Researcher: The target is a DUF4440 domain-containing protein from Rhodococcus: MTTPHELRPILDELMEFEPLFHRTRVAMSRDEFDAVVDPEFREIGASGARYTRDYVQSVVERRRLRGEVNDAAELGWRVDRPALSRIAPDTYLVTYRLAQAHRVTERSSIWRFTENRWSVLFHQGTVVESGLEA

The starting nanobody, numbered sequentially along its chain, is: ELQLVESGGGLVQAGGSLTVSCAASGDISRFFKTGWSRQAPGKERELVAEIRGGDRIKYADTVKGRFTISRDNAKNTLYLQMNSLKPEDTAMYYCAAIRHKLFGTDEHWGQGTQVTVSG

Co-folded model of the target and the binder:
């Protein structure tokens, strides 16, 4: 999948926000979460578990309260093969590969730009089987 | 650091036309929003026209149908063609290149070029 040249600025911007929830030094506060995350947001975990917005917010809040290391770079995570598609006016699908210490996953997020800000609508991870790892 | 330099301002009679240009020191196509804002004496700066993501264009209601924004990526230059100018278009015109952060924005602004519409 290649990103059209004219969409590259959008990809560059959104990749400053991915991996999702892990591009701030400390985990987001509730107010920060509410500013970035669409009211109808939902997530499908790499294991196939389905997570509501409220559940995801509670996980982010717990991470914040415990002072866990949050930033992807500090965690040693690597992002490869970012790509972007426009799927509707002001709405974009971003995909990338995420290498973490114990697994590699393919990630997708849907972002919308409205009212002069980005909002995430959806996130899904998919475990890459060992034989498919680069 | 990206630098933006506007040019092409001047004095023009009402009903006339003028093109202002913004030369960028770097790759302006890498910015999510590029555009023009203006500030008249005693007024707040207001958006005139912007390009989003390289292809989506927004105009202020006060200039729709009269102004046209365009960008030449090979020359790293942004243009504003202004037709049917009115005295109320008199303002300092500023070029901007903007990226949105998770919280807040990263903005680069030029120093402006004066457009004065007489009559």
């Amino acid at each position: 999948m290649t990103t059209p040249h004219e969409l590259r600025p959008i990809l560059d911007e959104l990749m400053e926000f991915e991996p999702l929830f892990h591009r701030t030094r400390v985990a987001m506060s509730r107010d920060e979460f509410d500013a970035v995350v669409d009211p109808e947001f939902r997530e499908i975990g790499a294991s196939g578990a389905r997570y509501t917005r409220d559940y995801v917010q509670s996980v982010v809040e717990r991470r914040r309260l415990r002072g866990e290391v949050n930033d992807a770079a500090e965690l040693g995570w690597r992002v490869d093969r970012p790509a972007l598609s426009r799927i509707a006016p002001d709405t974009y699908l971003v995909t990338y590969r995420l290498a973490q210490a114990h697994r590699v996953t393919e990630r997708s997020s849907i972002w919308r730009f409205t009212e002069n800000r980005w909002s995430v609508l959806f996130h899904q991870g998919t475990v890459v089987e060992s034989g498919l790892e680069a | 650091e990206l630098q933006l330099v506007e040019s092409g301002g001047g004095l023009v009679q009402a009903g006339g036309s003028l093109t202002v240009s913004c030369a960028a020191s770097g790759d302006i196509s890498r910015f999510f929003k590029t555009g023009w804002s203006r500030q008249a004496p005693g007024k707040e700066r207001e958006l005139v026209a912007e390009i989003r993501g390289g292809d989506r264009i927004k105009y202020a209601d006060t200039v729709k149908g009269r102004f046209t924004i365009s960008r030449d990526n090979a020359k790293n230059t942004l243009y504003l063609q202004m037709n049917s100018l009115k005295p109320e278009d008199t303002a300092m015109y500023y070029c901007a290149a903007i990226r949105h952060k998770l919280f807040g924005t990263d903005e680069h602004w030029g120093q402006g070029t004066q457009v004065t519409v007489s009559g």

Modeller: All structures and binding effects here are computed, so they are plausible estimates rather than measurements.

Researcher: After His100→Arg in the binder's CDR3, does binding go down?

Modeller: Yes, predicted binding falls steeply, so the starting design remains the incumbent. His100 rests against the target's Glu13 and Phe113, and its backbone hydrogen-bonds to Glu13. With arginine, the binder cannot be placed reliably. A flat ring may suit this spot better than a long, charged chain.

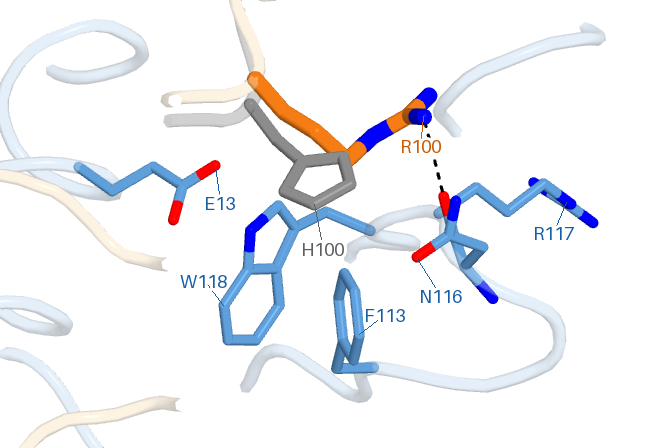
His100→Arg near target Glu13 and Phe113, with the old side chain gray, the new one orange and target residues blue. The close-ups each come from a single predicted structure, whose polar contacts are dashed; the discussion ignores those that don't recur across predictions.

Researcher: Does Arg30→Ser in CDR1 compromise binding relative to the incumbent?

Modeller: Yes, it is predicted to compromise it badly, and the edit is dropped. Arg30 forms a salt bridge with target Asp12, although it also lies near the positive target Arg8. Serine cannot supply that charge pairing, but the mutant has no dependable pose to show whether this is the cause.

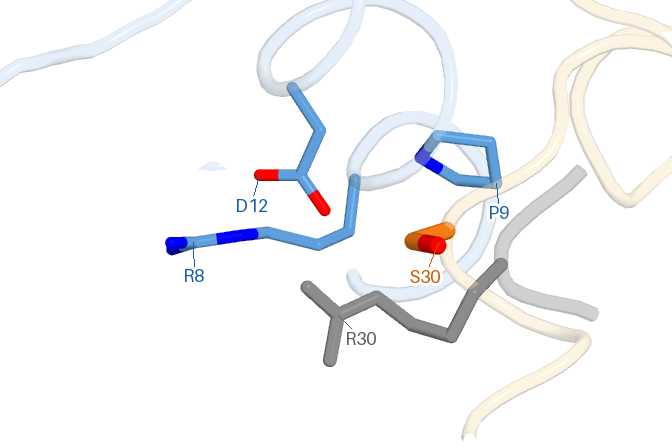
Arg30→Ser beside target Arg8, Pro9 and Asp12.

Researcher: Suppose someone swaps in Phe32→Ser, also in CDR1. Is that an upgrade?

Modeller: Yes, a predicted upgrade, and this mutant becomes the incumbent. Phenylalanine lies against target Ile10, Glu13, Phe113 and Trp118. Serine sits against Pro9 and Ile10 on the target's helix and hydrogen-bonds to Glu13, whose carboxylate plausibly prefers a hydroxyl to a nonpolar ring. Binder Arg56 also gains contact with target Pro89. Binder Arg30 loses both its Asp12 bridge and its proximity to Arg8, so that bridge appears dispensable here.

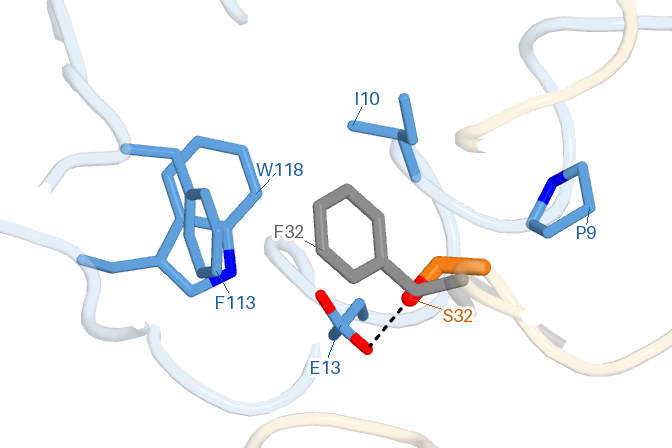
Phe32→Ser among target Pro9, Ile10, Glu13, Phe113 and Trp118.

Researcher: What verdict would you give Arg56→Leu in CDR2?

Modeller: Neutral; predicted binding is flat, and the incumbent stays. Arg56 lies against target Arg86 and Pro89, hydrogen-bonds to the Pro89 backbone and forms a salt bridge with Asp90. Leucine only grazes Arg86 and Asp90, but removes a positive charge beside Arg86. Meanwhile binder Lys58 pairs with Asp90, binder Lys33 meets target Phe113, and binder Ser32 leaves target Pro9. These gains and losses may cancel.

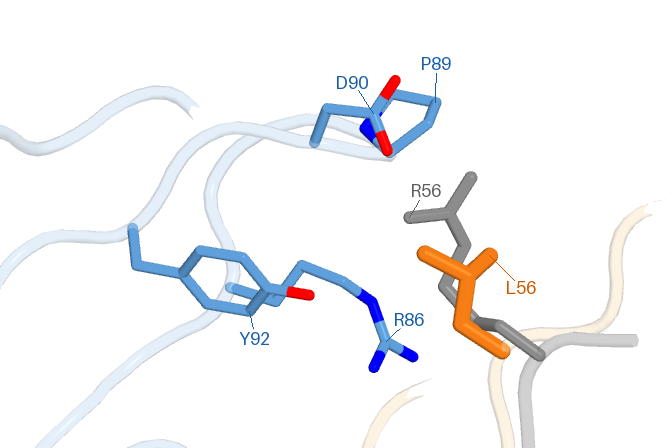
Arg56→Leu beside target Arg86, Pro89 and Asp90.

Researcher: With Arg56→Ile instead, does binding drop?

Modeller: No, it stays about level in the prediction, so arginine is retained. Isoleucine keeps contact with target Arg86 while giving up the bonds to Pro89 and Asp90. Relief from charge repulsion could offset that loss.

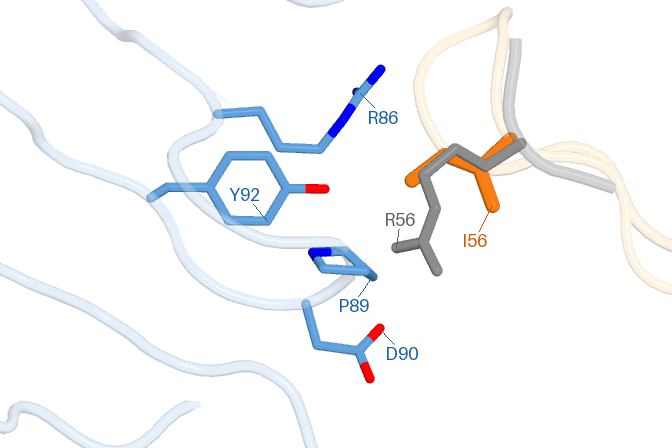
Arg56→Ile with target Arg86, Pro89 and Asp90.

Researcher: Does Arg99→Tyr in CDR3 compromise binding?

Modeller: Yes, the expected loss is large, and Arg99 stays. The arginine only brushes target Asp12, Glu13 and Glu16, so direct contacts do little to explain why the mutant has no credible placement. All those neighbours are acidic, however, and a positive charge may help at a distance.

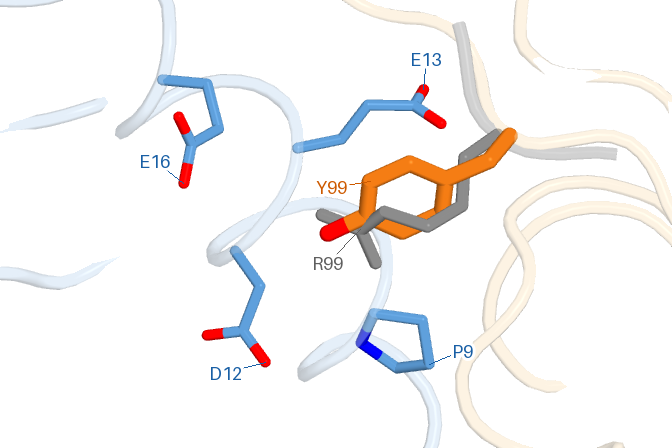
Arg99→Tyr, laid onto the incumbent's pose, near target Asp12, Glu13 and Glu16.

Researcher: Would swapping in Arg56→Lys be an upgrade?

Modeller: No, the prediction is more of a wash, and the incumbent holds. Lysine preserves the salt bridge to target Asp90 without arginine's contacts to Arg86 and Pro89, while binder Arg99 settles against target Glu13. Position 56 seems tolerant of quite different chemistries.

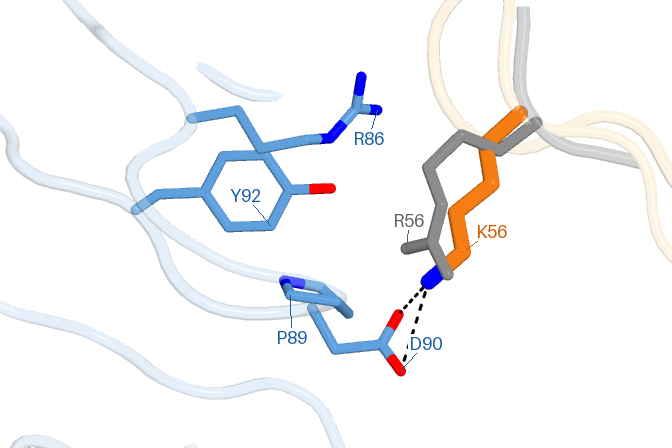
Arg56→Lys near target Arg86, Pro89 and Asp90.

Researcher: What is the verdict on Leu102→Val in CDR3?

Modeller: Strongly unfavourable; computed binding goes down, and leucine is kept. Leu102 nestles against the target's hydrophobic Phe17, Met28 and Val36. The shorter valine touches Phe17 and Thr24, apparently unable to span the same patch. The losses extend elsewhere: binder Ser32 leaves target Ile10, binder Arg56 no longer rests on target Pro89, and binder Gly54 loses its backbone hydrogen bond with target Glu6. A new salt bridge from binder Arg99 to target Glu16 does not compensate.

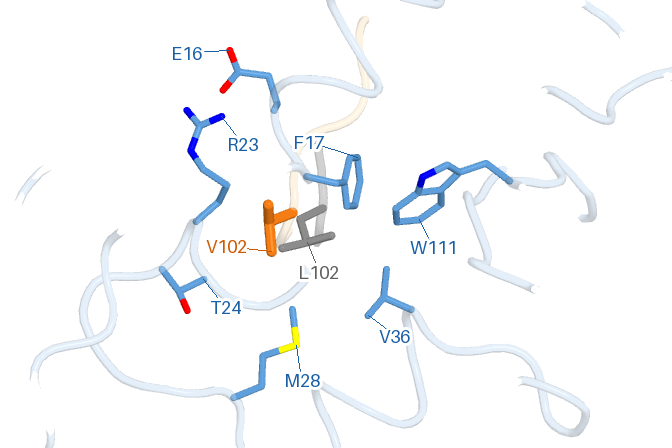
Leu102→Val among target Phe17, Thr24, Met28 and Val36.

Researcher: After Lys101→Arg next door, does binding go down?

Modeller: No, modelled binding stays about level, and the edit is not carried forward. Lys101 just skims target Phe17. Arginine makes a salt bridge with target Glu16, as does binder Arg99, which also meets target Glu13. The added contacts bring no clear benefit, perhaps because these charges are already well served by water.

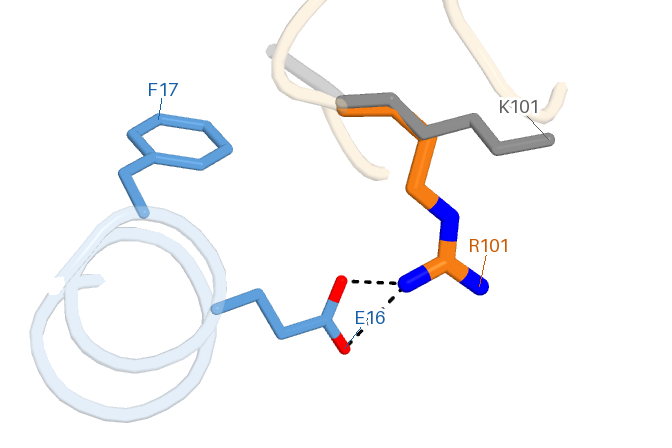
Lys101→Arg beside target Glu16 and Phe17.

Researcher: Does His100→Tyr compromise binding relative to the incumbent?

Modeller: No, it is a predicted improvement, and it joins Ser32 in the new incumbent. Tyrosine keeps the backbone hydrogen bond to target Glu13 and the packing against Glu13 and Phe113. It also reaches Asn116 in a target loop, lying against it and forming a hydrogen bond. The likely advantage is a ring that is retained but now carries a polar tip further out.

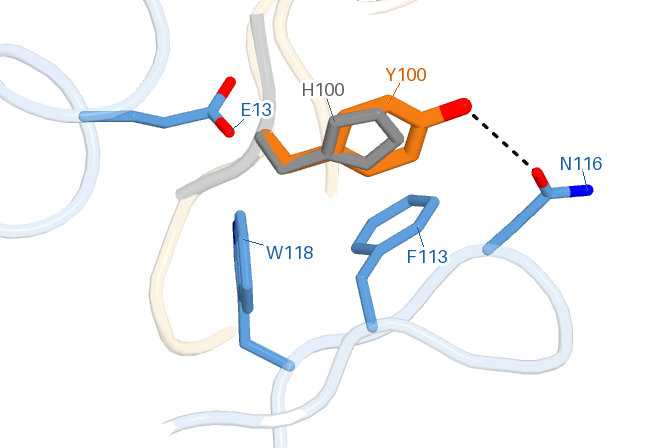
His100→Tyr with target Glu13, Phe113 and Asn116.

Researcher: Suppose Arg52→Trp goes into CDR2. Is that an upgrade?

Modeller: Yes, an upgrade in predicted binding, so the incumbent now carries Trp52 too. Arginine leans on target Phe113. Tryptophan covers target Ile10, Phe113 and Trp118 and hydrogen-bonds to Tyr92. Its broad indole, with an NH donor, seems well matched to this largely aromatic surface where helix meets strands. The gain comes even though binder Arg56 loses its bridge to target Asp90 and binder Arg99 comes away from target Glu13.

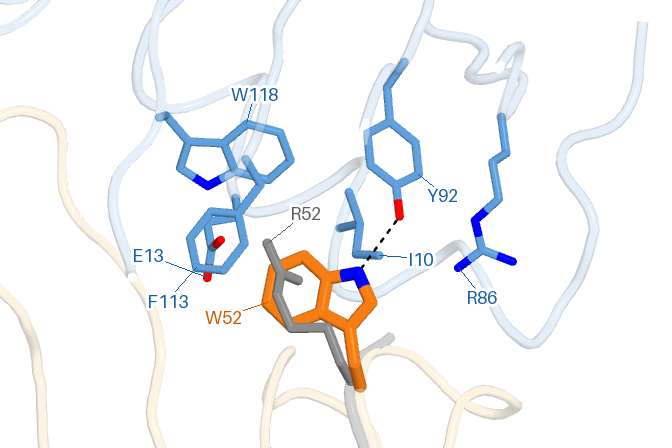
Arg52→Trp among target Ile10, Tyr92, Phe113 and Trp118.

Researcher: How would you judge Lys101→Trp?

Modeller: Unfavourable; predicted binding drops sharply, and lysine stays. Lys101 makes only glancing contact with target Phe17, and the mutant yields no trustworthy pose, so the contacts leave this unexplained. Since arginine is tolerated, either the lost positive charge near target Glu16 or the rigid bulk could matter.

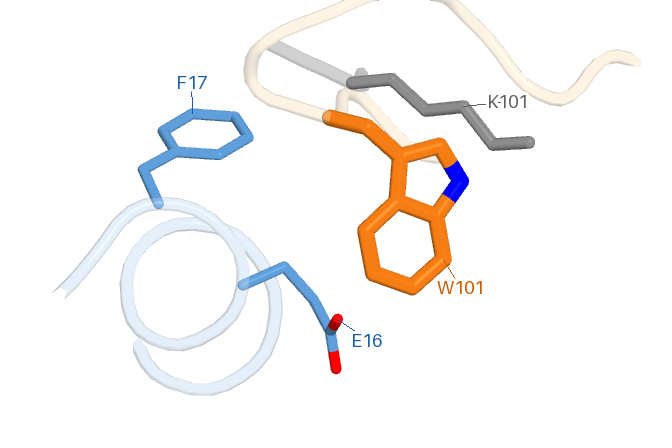
Lys101→Trp, laid onto the incumbent's pose, beside target Glu16 and Phe17.

Researcher: Does binding fall after Tyr100→Leu?

Modeller: Yes, it is predicted to fall a long way, so tyrosine is retained. Leucine keeps the backbone bond to target Glu13, touches Glu13, Phe113 and Asn116, and adds Trp118. Binder Arg99 also meets Glu13, and binder Lys101 pairs with target Glu16. Missing are the ring and the hydrogen bond to Asn116, which suggests that shape and polarity matter more here than extra contact.

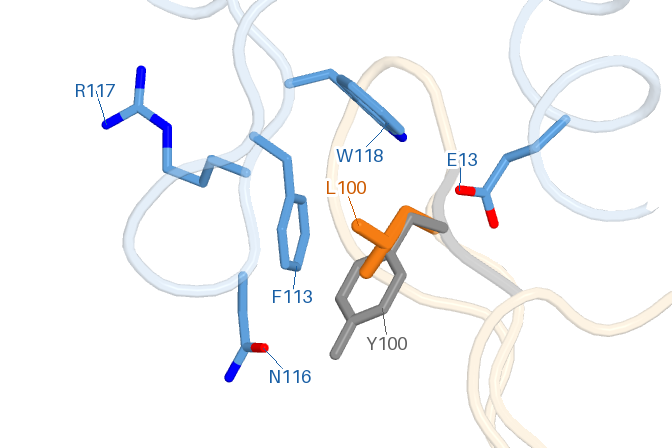
Tyr100→Leu near target Glu13, Phe113, Asn116 and Trp118.

Researcher: Does Gly53→Lys in CDR2 compromise binding?

Modeller: Yes, severely according to the prediction, and the incumbent stands. Gly53 lightly touches Glu6, Pro9 and Ile10 on the target's helix, while the mutant cannot be positioned with any certainty. There may be no room for a long side chain, or the loop may need glycine's backbone flexibility.

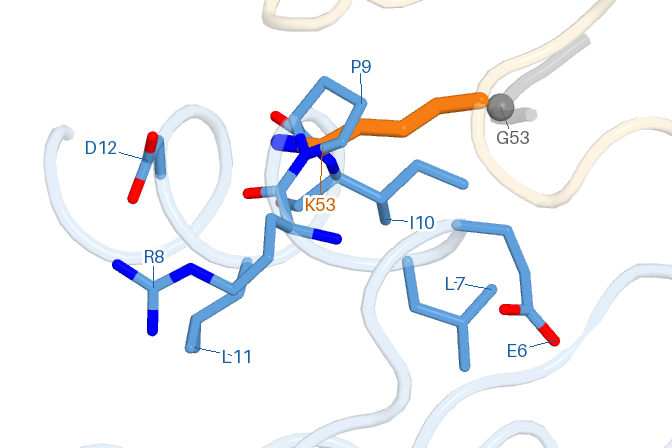
Gly53→Lys, laid onto the incumbent's pose, near target Glu6, Pro9 and Ile10.

Researcher: Would putting phenylalanine back, with Ser32→Phe, be an upgrade now?

Modeller: No, a large predicted downgrade, so serine stays. Phenylalanine trades the hydrogen bond to target Glu13 for its former contacts with Ile10, Glu13, Phe113 and Trp118. Binder Trp52 then loses target Ile10 and Phe113 and its hydrogen bond to Tyr92, suggesting that the two rings compete for one surface. Gains elsewhere, including a backbone hydrogen bond from binder Gly53 to target Arg86 and the restored bridge from binder Arg56 to target Asp90, do not make up for it.

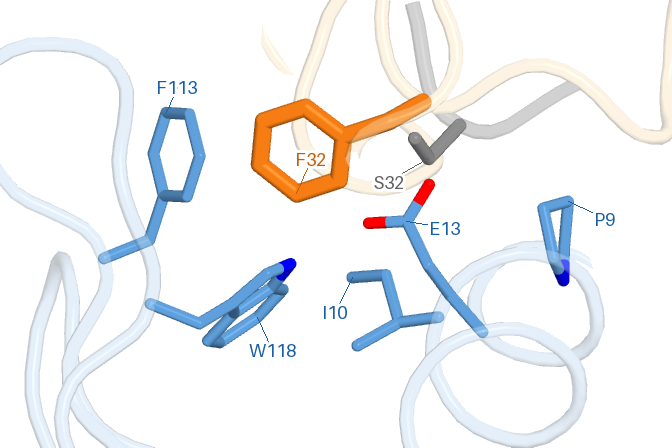
Ser32→Phe among target Ile10, Glu13, Phe113 and Trp118.

Researcher: Which design comes out best overall?

Modeller: Phe32→Ser/Arg52→Trp/His100→Tyr, which has a confidently modelled interface and is predicted to bind far better than the start: ELQLVESGGGLVQAGGSLTVSCAASGDISRFSKTGWSRQAPGKERELVAEIWGGDRIKYADTVKGRFTISRDNAKNTLYLQMNSLKPEDTAMYYCAAIRYKLFGTDEHWGQGTQVTVSG

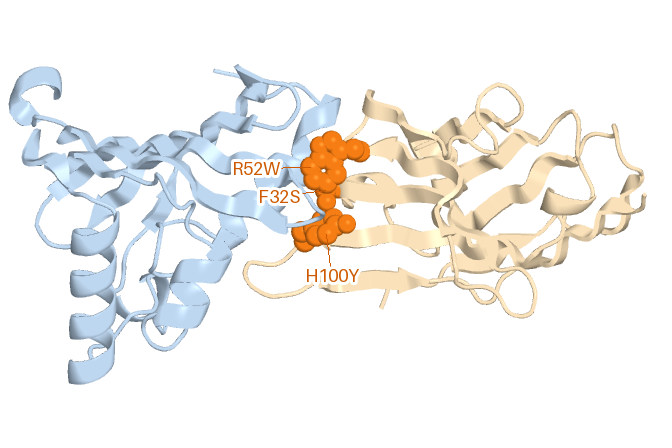
The whole final complex, with the target pale blue, the binder pale orange and the side chains from Phe32→Ser/Arg52→Trp/His100→Tyr as orange spheres.

Researcher: So what does this target want from a binder?

Modeller: The predictions favour covering two hydrophobic areas. Binder Trp52 takes the target's Ile10, Phe113 and Trp118 while bonding to Tyr92, and binder Leu102 and Phe103 together cover target Phe17, Met28 and Val36, though Phe103 is never varied. They also favour a ring with a polar tip at binder position 100, reaching target Asn116, and a small hydrogen-bonding residue at position 32 that serves target Glu13 and leaves room for Trp52.

Binder position 56 is forgiving, and position 101 accepts lysine or arginine. The predictions argue against crowding positions 32 or 53, shortening Leu102, or removing the ring at 100. They also urge caution in replacing binder Arg30, Arg99 or Lys101 with uncharged residues near the target's acidic helix, however slight their direct contacts look.